The target is an actinomycete protein containing a pyridine nucleotide-disulphide oxidoreductase dimerisation domain. The binding site covered the edge and face of a β-sheet, along with a neighbouring helix. The starting binder, an 87-residue miniprotein, paired its strand (residues 42–47) with the sheet's edge and laid two helices over its face.

Target sequence: MLVSTHYYSDVAYGWALEDTTSFCKLLADRSTRTLVGAHIIGPHASSLIQQLIQGIRYDRTIDEMATGQYYIHPALGEVIENALLGFGAA

Starting binder: QSPEERLAELAREPSEEASLELARAVKRYVREGLIRVPEGFELNVVFKVIGPDGKRLPEPVEVDLSDDDDEPVPPNGVPLSDYRLLQ

Folding the sequences together gives this model.
């Protein structure tokens, strides 16, 4: 199983808020490269995790979710983008 | 082991069990005042699970982390004791 964890402070919006404790932890299946779990702790976690619930529901790969859509900048949604990219390429 | 070190250890572990423990540890540490969290802090954990018939459910399940009466229960949430976690 693959793991990727990224903090809100790793993106410009979270860094500007001086939030050093909030993060996103993702688990992916190594062979299918689909998410098997998502874990978000911090402000707006319920709103941020919704896109991942959709990706899991429809069996989107972590690659599709990371690079198959545009992420608004600056925004906390970039934490999700960075966590997905953090799994590395196939 | 400090609370921060414990959370970092759990955050790096590639297992659902560690993610459940991570969520429980965060709740405990916040309740006990051992870590600081930003205003508006929320905690959400979802997993893809195998249902009681041995087949994968199409939707992920939100983990019910409530352990006292004043915490919200996830809508459509299912206790993990009724389902198996994917590996």
């Amino acid at each position: 199983m693959l793991v990727s964890t990224h903090y809100y402070s790793d993106v410009a919006y979270g860094w500007a808020l001086e939030d050093t404790t909030s993060f996103c932890k993702l688990l992916a299946d190594r062979s299918t490269r689909t998410l098997v779990g998502a874990h978000i702790i911090g402000p707006h976690a319920s709103s941020l995790i919704q896109q991942l619930i959709q990706g899991i529901r429809y069996d989107r790969t972590i690659d599709e979710m990371a690079t198959g859509q545009y992420y608004i900048h600056p925004a906390l949604g970039e934490v999700i983008e960075n966590a997905l990219l953090g799994f590395g390429a196939a | 082991q400090s609370p921060e070190e414990r959370l970092a250890e759990l955050a790096r572990e590639p297992s659902e069990e560690a993610s459940l423990e991570l969520a429980r540890a965060v709740k405990r540490y916040v309740r006990e005042g051992l870590i600081r969290v930003p205003e508006g802090f929320e905690l959400n954990v979802v997993f893809k699970v195998i249902g009681p018939d041995g087949k994968r459910l199409p939707e992920p399940v939100e983990v019910d982390l409530s352990d006292d009466d004043d915490e919200p229960v996830p809508p459509n949430g299912v206790p993990l004791s009724d389902y198996r976690l994917l590996q």

Structures and outcomes alike were computed by a prediction model, and none was measured in an assay. Each mutant was made from the running best and compared with it.

## Mutant 1

N44W + K48L ranked lower than the start. On the binder strand, W44 kept its backbone pairing with target I40 but lost asparagine's hydrogen bond to the backbone of target S46. Binder L48 still lay against target V36 and I56, but gave up lysine's backbone pairing with V36 and salt bridge to D59. Either swap could have been responsible.

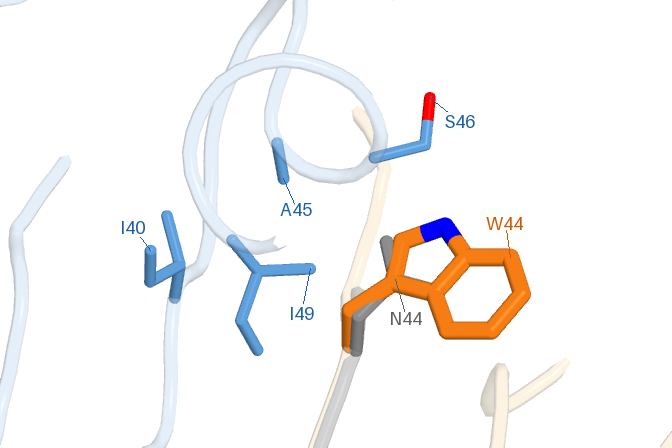
N44W beside target I40, A45, S46 and I49, with the old side chain gray, the new one orange and target residues blue. In every panel, a dashed line is a polar contact in that particular model; the description keeps to bonds found in a majority of the models.

## Mutant 2

A11N + A18Y + E42H was a far poorer predicted binder, and the model could not place it reliably. Binder E42 had hydrogen-bonded to target S46 and the backbone of A45 and S46, at the start of a helix. Such sites suit a carboxylate, which histidine may have replaced poorly, though both helical alanines also grew.

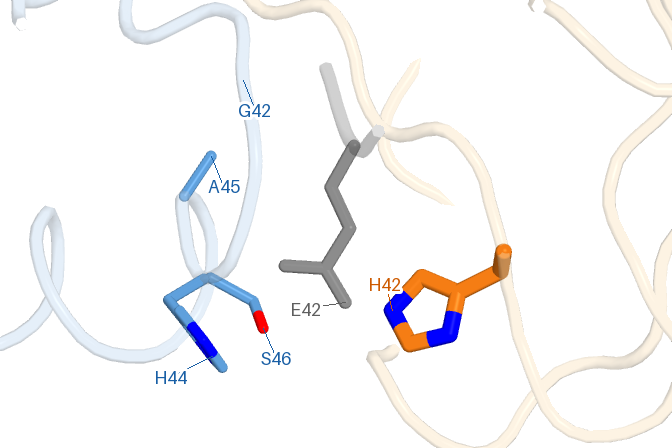
E42H near target G42, A45 and S46, with the mutant laid onto the earlier pose.

## Mutant 3

L22Y + G40Y + P60M ranked far lower and had no dependable pose. Binder L22 had rested on target F23, P60 on target I53, I56 and R57, and G40 had skimmed the target's 42–44 loop. Crowding or altered loop shapes were possible causes.

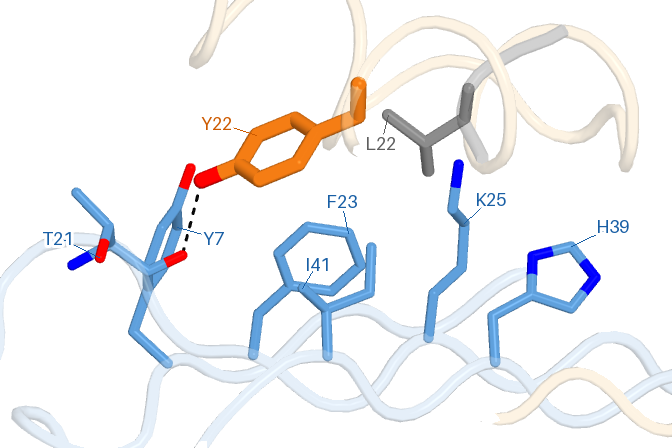
L22Y among target Y7, F23, K25 and H39.

## Mutant 4

F41W + E42L + L43F was expected to be a much weaker binder, with its placement uncertain. Binder F41 and L43 had flanked E42 and both touched target I41. The mutant enlarged both and left position 42 with a side chain unable to hydrogen-bond, any of which might have unsettled the strand.

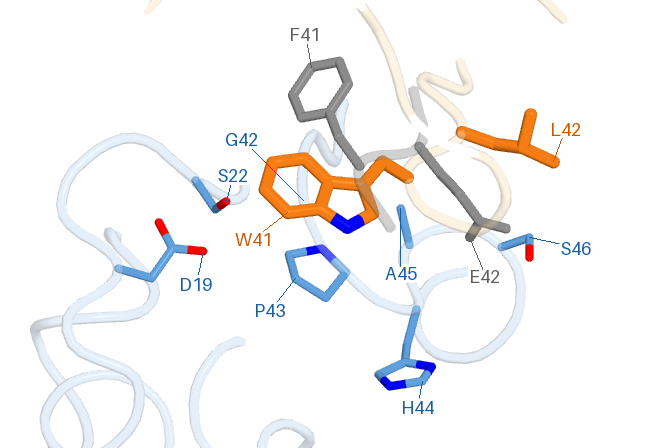
E42L and F41W near target G42, P43, A45 and S46.

## Mutant 5

A11Y + A23Y + R36T was a poorer predicted binder. In the first binder helix, Y11 reached target T5, Y7 and F23 and hydrogen-bonded to the H6 backbone, but alanine's backbone bond to T5 disappeared. Binder Y23 and T36 only grazed the target, and the salt bridge from binder K48 to target D59 was lost. The added aromatic contact evidently did not compensate.

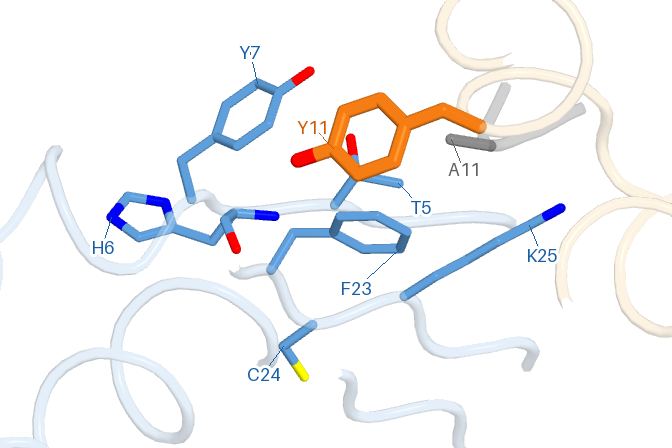
A11Y against target T5, H6, Y7 and F23.

## Mutant 6

E13A + S15Y ranked far lower. In the loop between the binder helices, A13 kept the backbone bond to target K25, while Y15 merely brushed target L27. Nearby, binder A11, P14 and E16 lost their contacts with target T5, V3 and M1, respectively, suggesting that the loop had shifted.

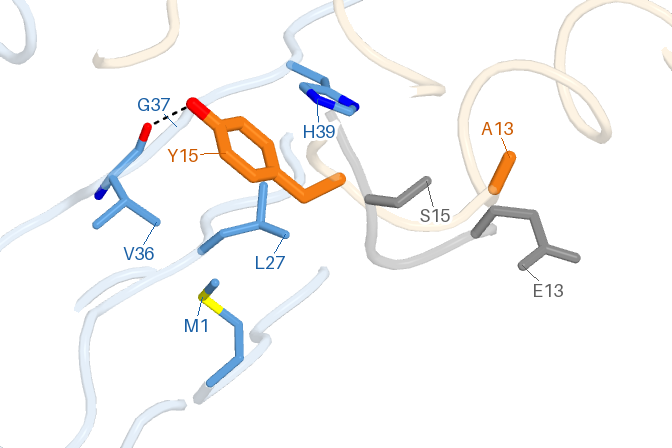
E13A and S15Y near target M1, L27 and V36, with the old binder laid onto the new pose.

## Mutant 7

P14I alone gave a far poorer predicted binder, which the model could not dock with confidence. Binder P14 had sat against target V3. Isoleucine is also hydrophobic, so proline's contribution was probably its shape or its restraint of the loop backbone.

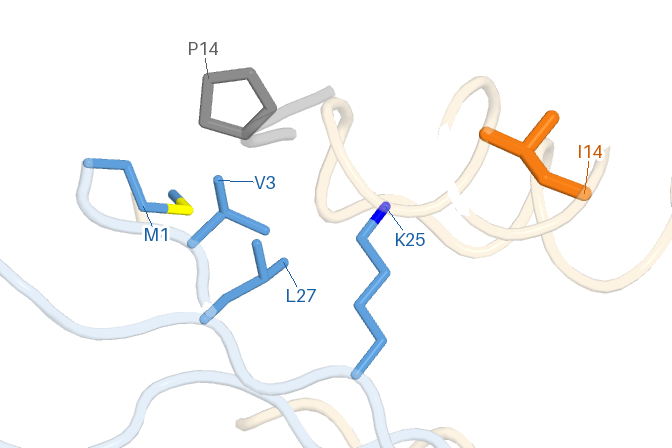
P14I near target V3, K25 and L27, with the mutant laid onto the earlier pose.

## Mutant 8

L22V + V46N + R56F was expected to be a much weaker binder and yielded no trustworthy pose. The swaps shortened the side chain facing target F23, put a polar amide against hydrophobic target A38, I49 and I53, and removed an arginine paired with target D59. Each was a plausible cost, and none was isolated.

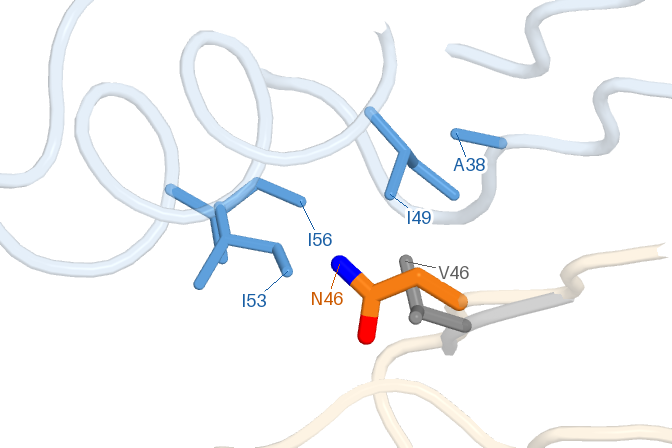
V46N facing target A38, I49, I53 and I56.

## Mutant 9

F47S + K48R + P60I ranked lower. At the end of the binder strand, S47 scarcely reached target G37, which phenylalanine had covered. Binder R48 gained a hydrogen bond to target T34, but both salt bridges to target D59, from binder positions 48 and 56, vanished. Binder I60 kept target I53 and I56 but lost R57.

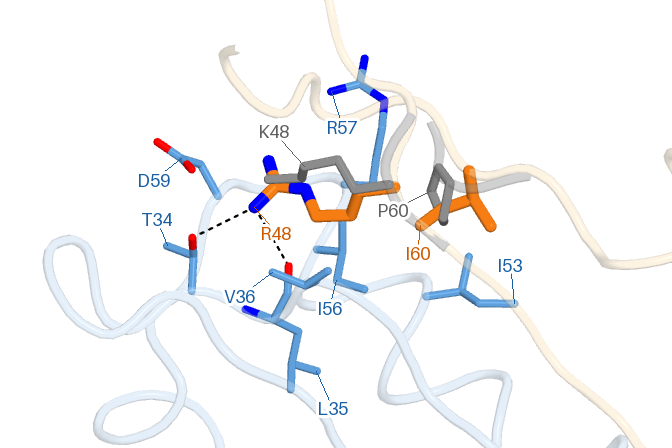
K48R and P60I near target T34, V36, I53, I56, R57 and D59.

## Mutant 10

A11T + Q87K ranked about level with the running best, still the starting design. Binder T11 kept the backbone bond to target T5 and added contact with F23, so a small branched side chain apparently fitted. The binder's terminal residue remained peripheral.

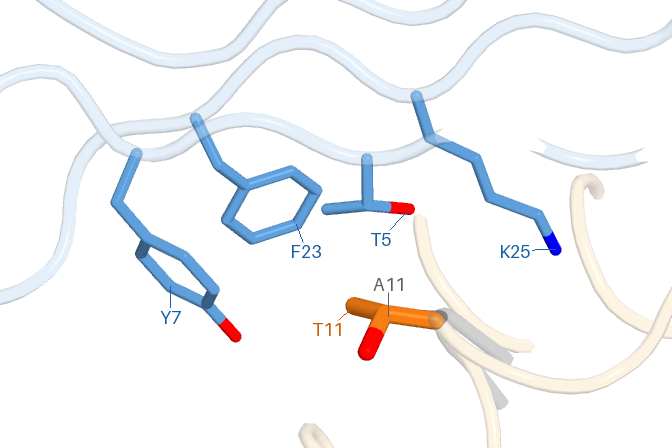
A11T beside target T5, Y7, F23 and K25.

## Mutant 11

A18W + E42H + K48A was a far poorer predicted binder, with no reliable placement. It removed the binder carboxylate at target A45 and S46 and the lysine paired with target D59, while adding bulk near target K25. Like the earlier swaps of binder E42, this one came with others, so the glutamate's importance remained an inference.

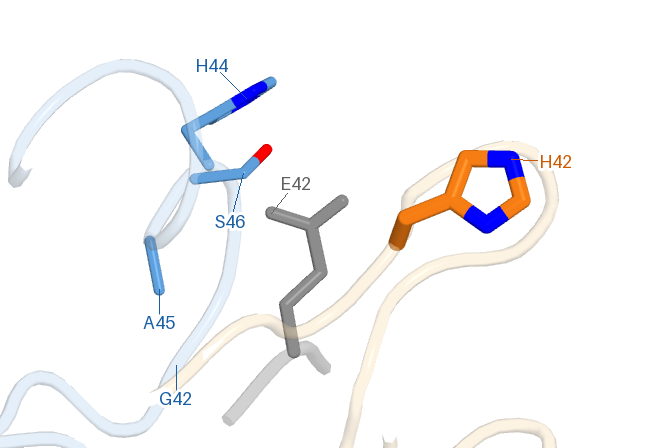
E42H by target G42, H44, A45 and S46, with the mutant laid onto the earlier pose.

## Mutant 12

E59K + Q87K left predicted binding about unchanged. Binder K59 lay against target R57 just as glutamate had, and the binder's terminus still hardly met the target. Charge at these positions seemed to matter little.

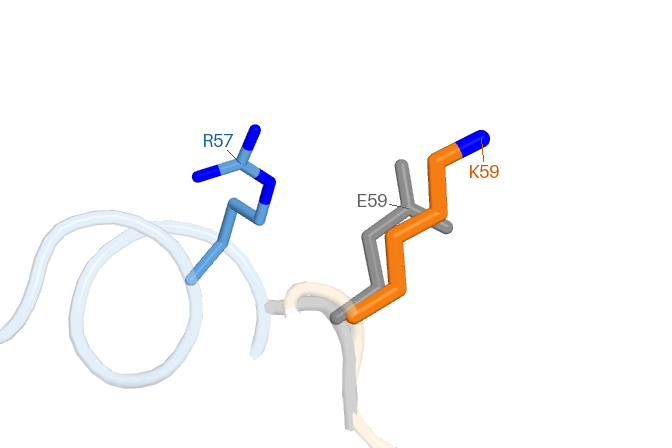
E59K next to target R57.

## Mutant 13

E13A + N44H ranked higher and became the running best. Binder A13 retained the backbone bond to target K25, and its acceptance here pointed to S15Y as the likelier problem in mutant 6. Binder H44 kept the pairing with target I40, lost the hydrogen bond to S46 and added contact with A45. Tryptophan had made the same trade in mutant 1, so these contacts alone did not explain the gain.

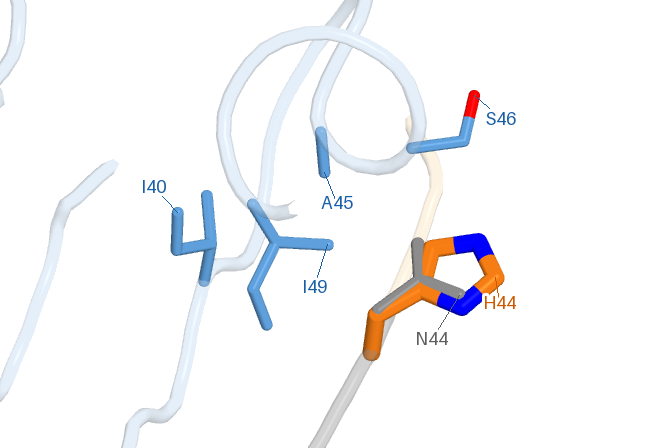
N44H against target I40, A45, S46 and I49.

## Mutant 14

A13E + E16N + H44N ranked about the same as the running best, so A13 and H44 were kept. Binder N44 regained its bond to the target S46 backbone, while N16 lost target M1 but kept L27. Reversing both earlier swaps at no clear cost left their benefit in doubt, unless E16N had offset the loss.

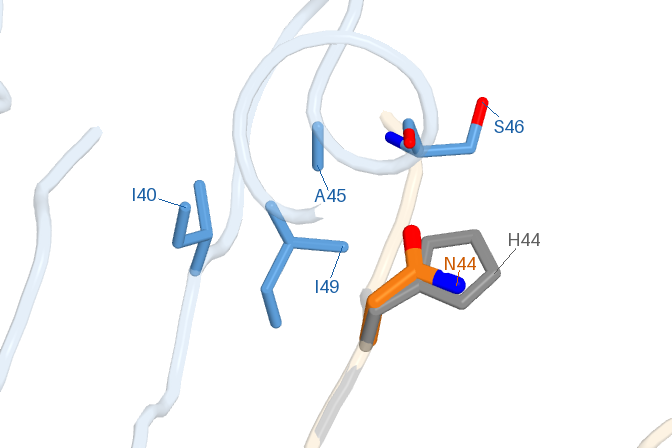
H44N beside target I40, A45, S46 and I49.

## Mutant 15

A23M + L43I + V45T was expected to be a stronger binder, and all three swaps were carried forward. From the second binder helix, M23 reached target F23, H39 and I41, where alanine had only brushed H39. A flexible chain may have suited this space better than the tyrosine of mutant 5. On the binder strand, T45 added a hydrogen bond to target H39, and I43 kept I41 but lost H39. The credit could not be divided.

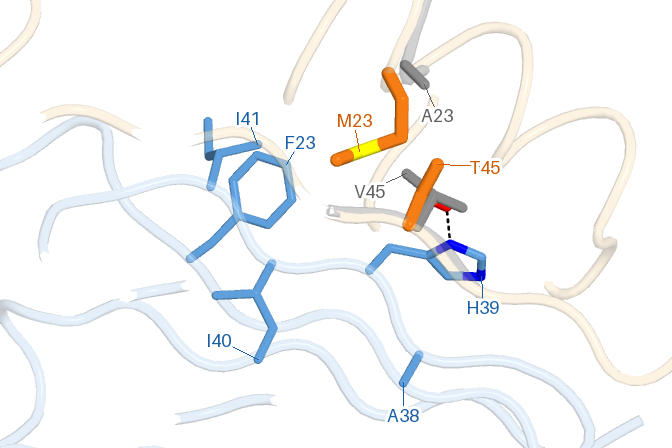
V45T and A23M around target F23, H39 and I41.

## Mutant 16

F47Y was a better predicted binder and was kept. In the running best, binder F47 had rested on target H39. Tyrosine spread across target V36, G37 and H39 and hydrogen-bonded to H39, while binder E16 and T45 lost their bonds to that histidine. The gain probably came from broader coverage and a well-placed hydroxyl.

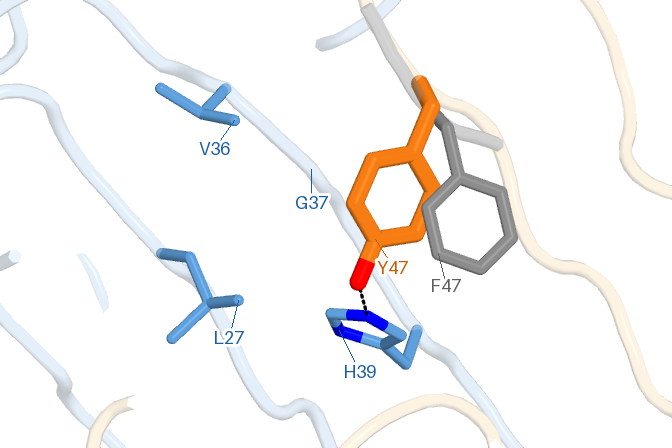
F47Y over target L27, V36, G37 and H39.

## The best design

The best design carried E13A + A23M + L43I + N44H + V45T + F47Y. It ranked far higher than the start, with a confidently predicted interface.

Final binder: QSPEERLAELARAPSEEASLELMRAVKRYVREGLIRVPEGFEIHTVYKVIGPDGKRLPEPVEVDLSDDDDEPVPPNGVPLSDYRLLQ

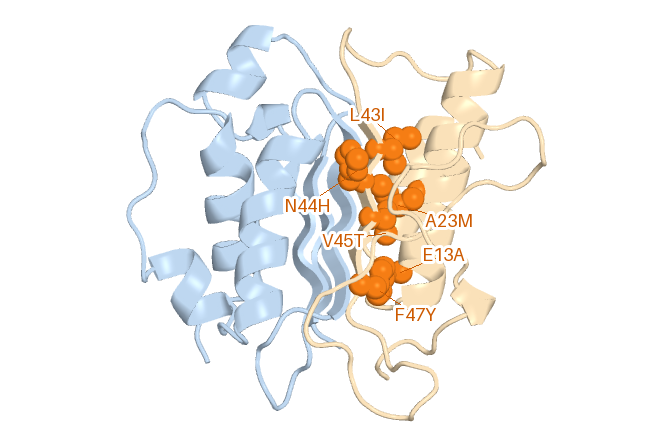
The final complex, with the target pale blue, the binder pale orange and side chains that differ from the start as orange spheres.

The predictions favored a binder whose backbone paired with target G42, I40, A38 and V36 through positions 42, 44, 46 and 48. Along that stretch, they favored glutamate at 42 for the start of the target helix, asparagine or histidine at 44, and valine at 46 against target I49 and I53. Lysine at 48 and arginine at 56 were retained, though only R56 still paired with target D59 at the end.

Over the sheet's face, the preferred binder side chains were leucine at 22 and methionine at 23 near target F23, with threonine at 45 and tyrosine at 47 near target H39. The clearest single-swap evidence supported Y47 and the loop proline, P14. Mutants that lost E42, made position 46 polar, or put large aromatics at 11, 15, 18 or 40 all ranked lower, making these changes worth avoiding, though each was tested only in combination.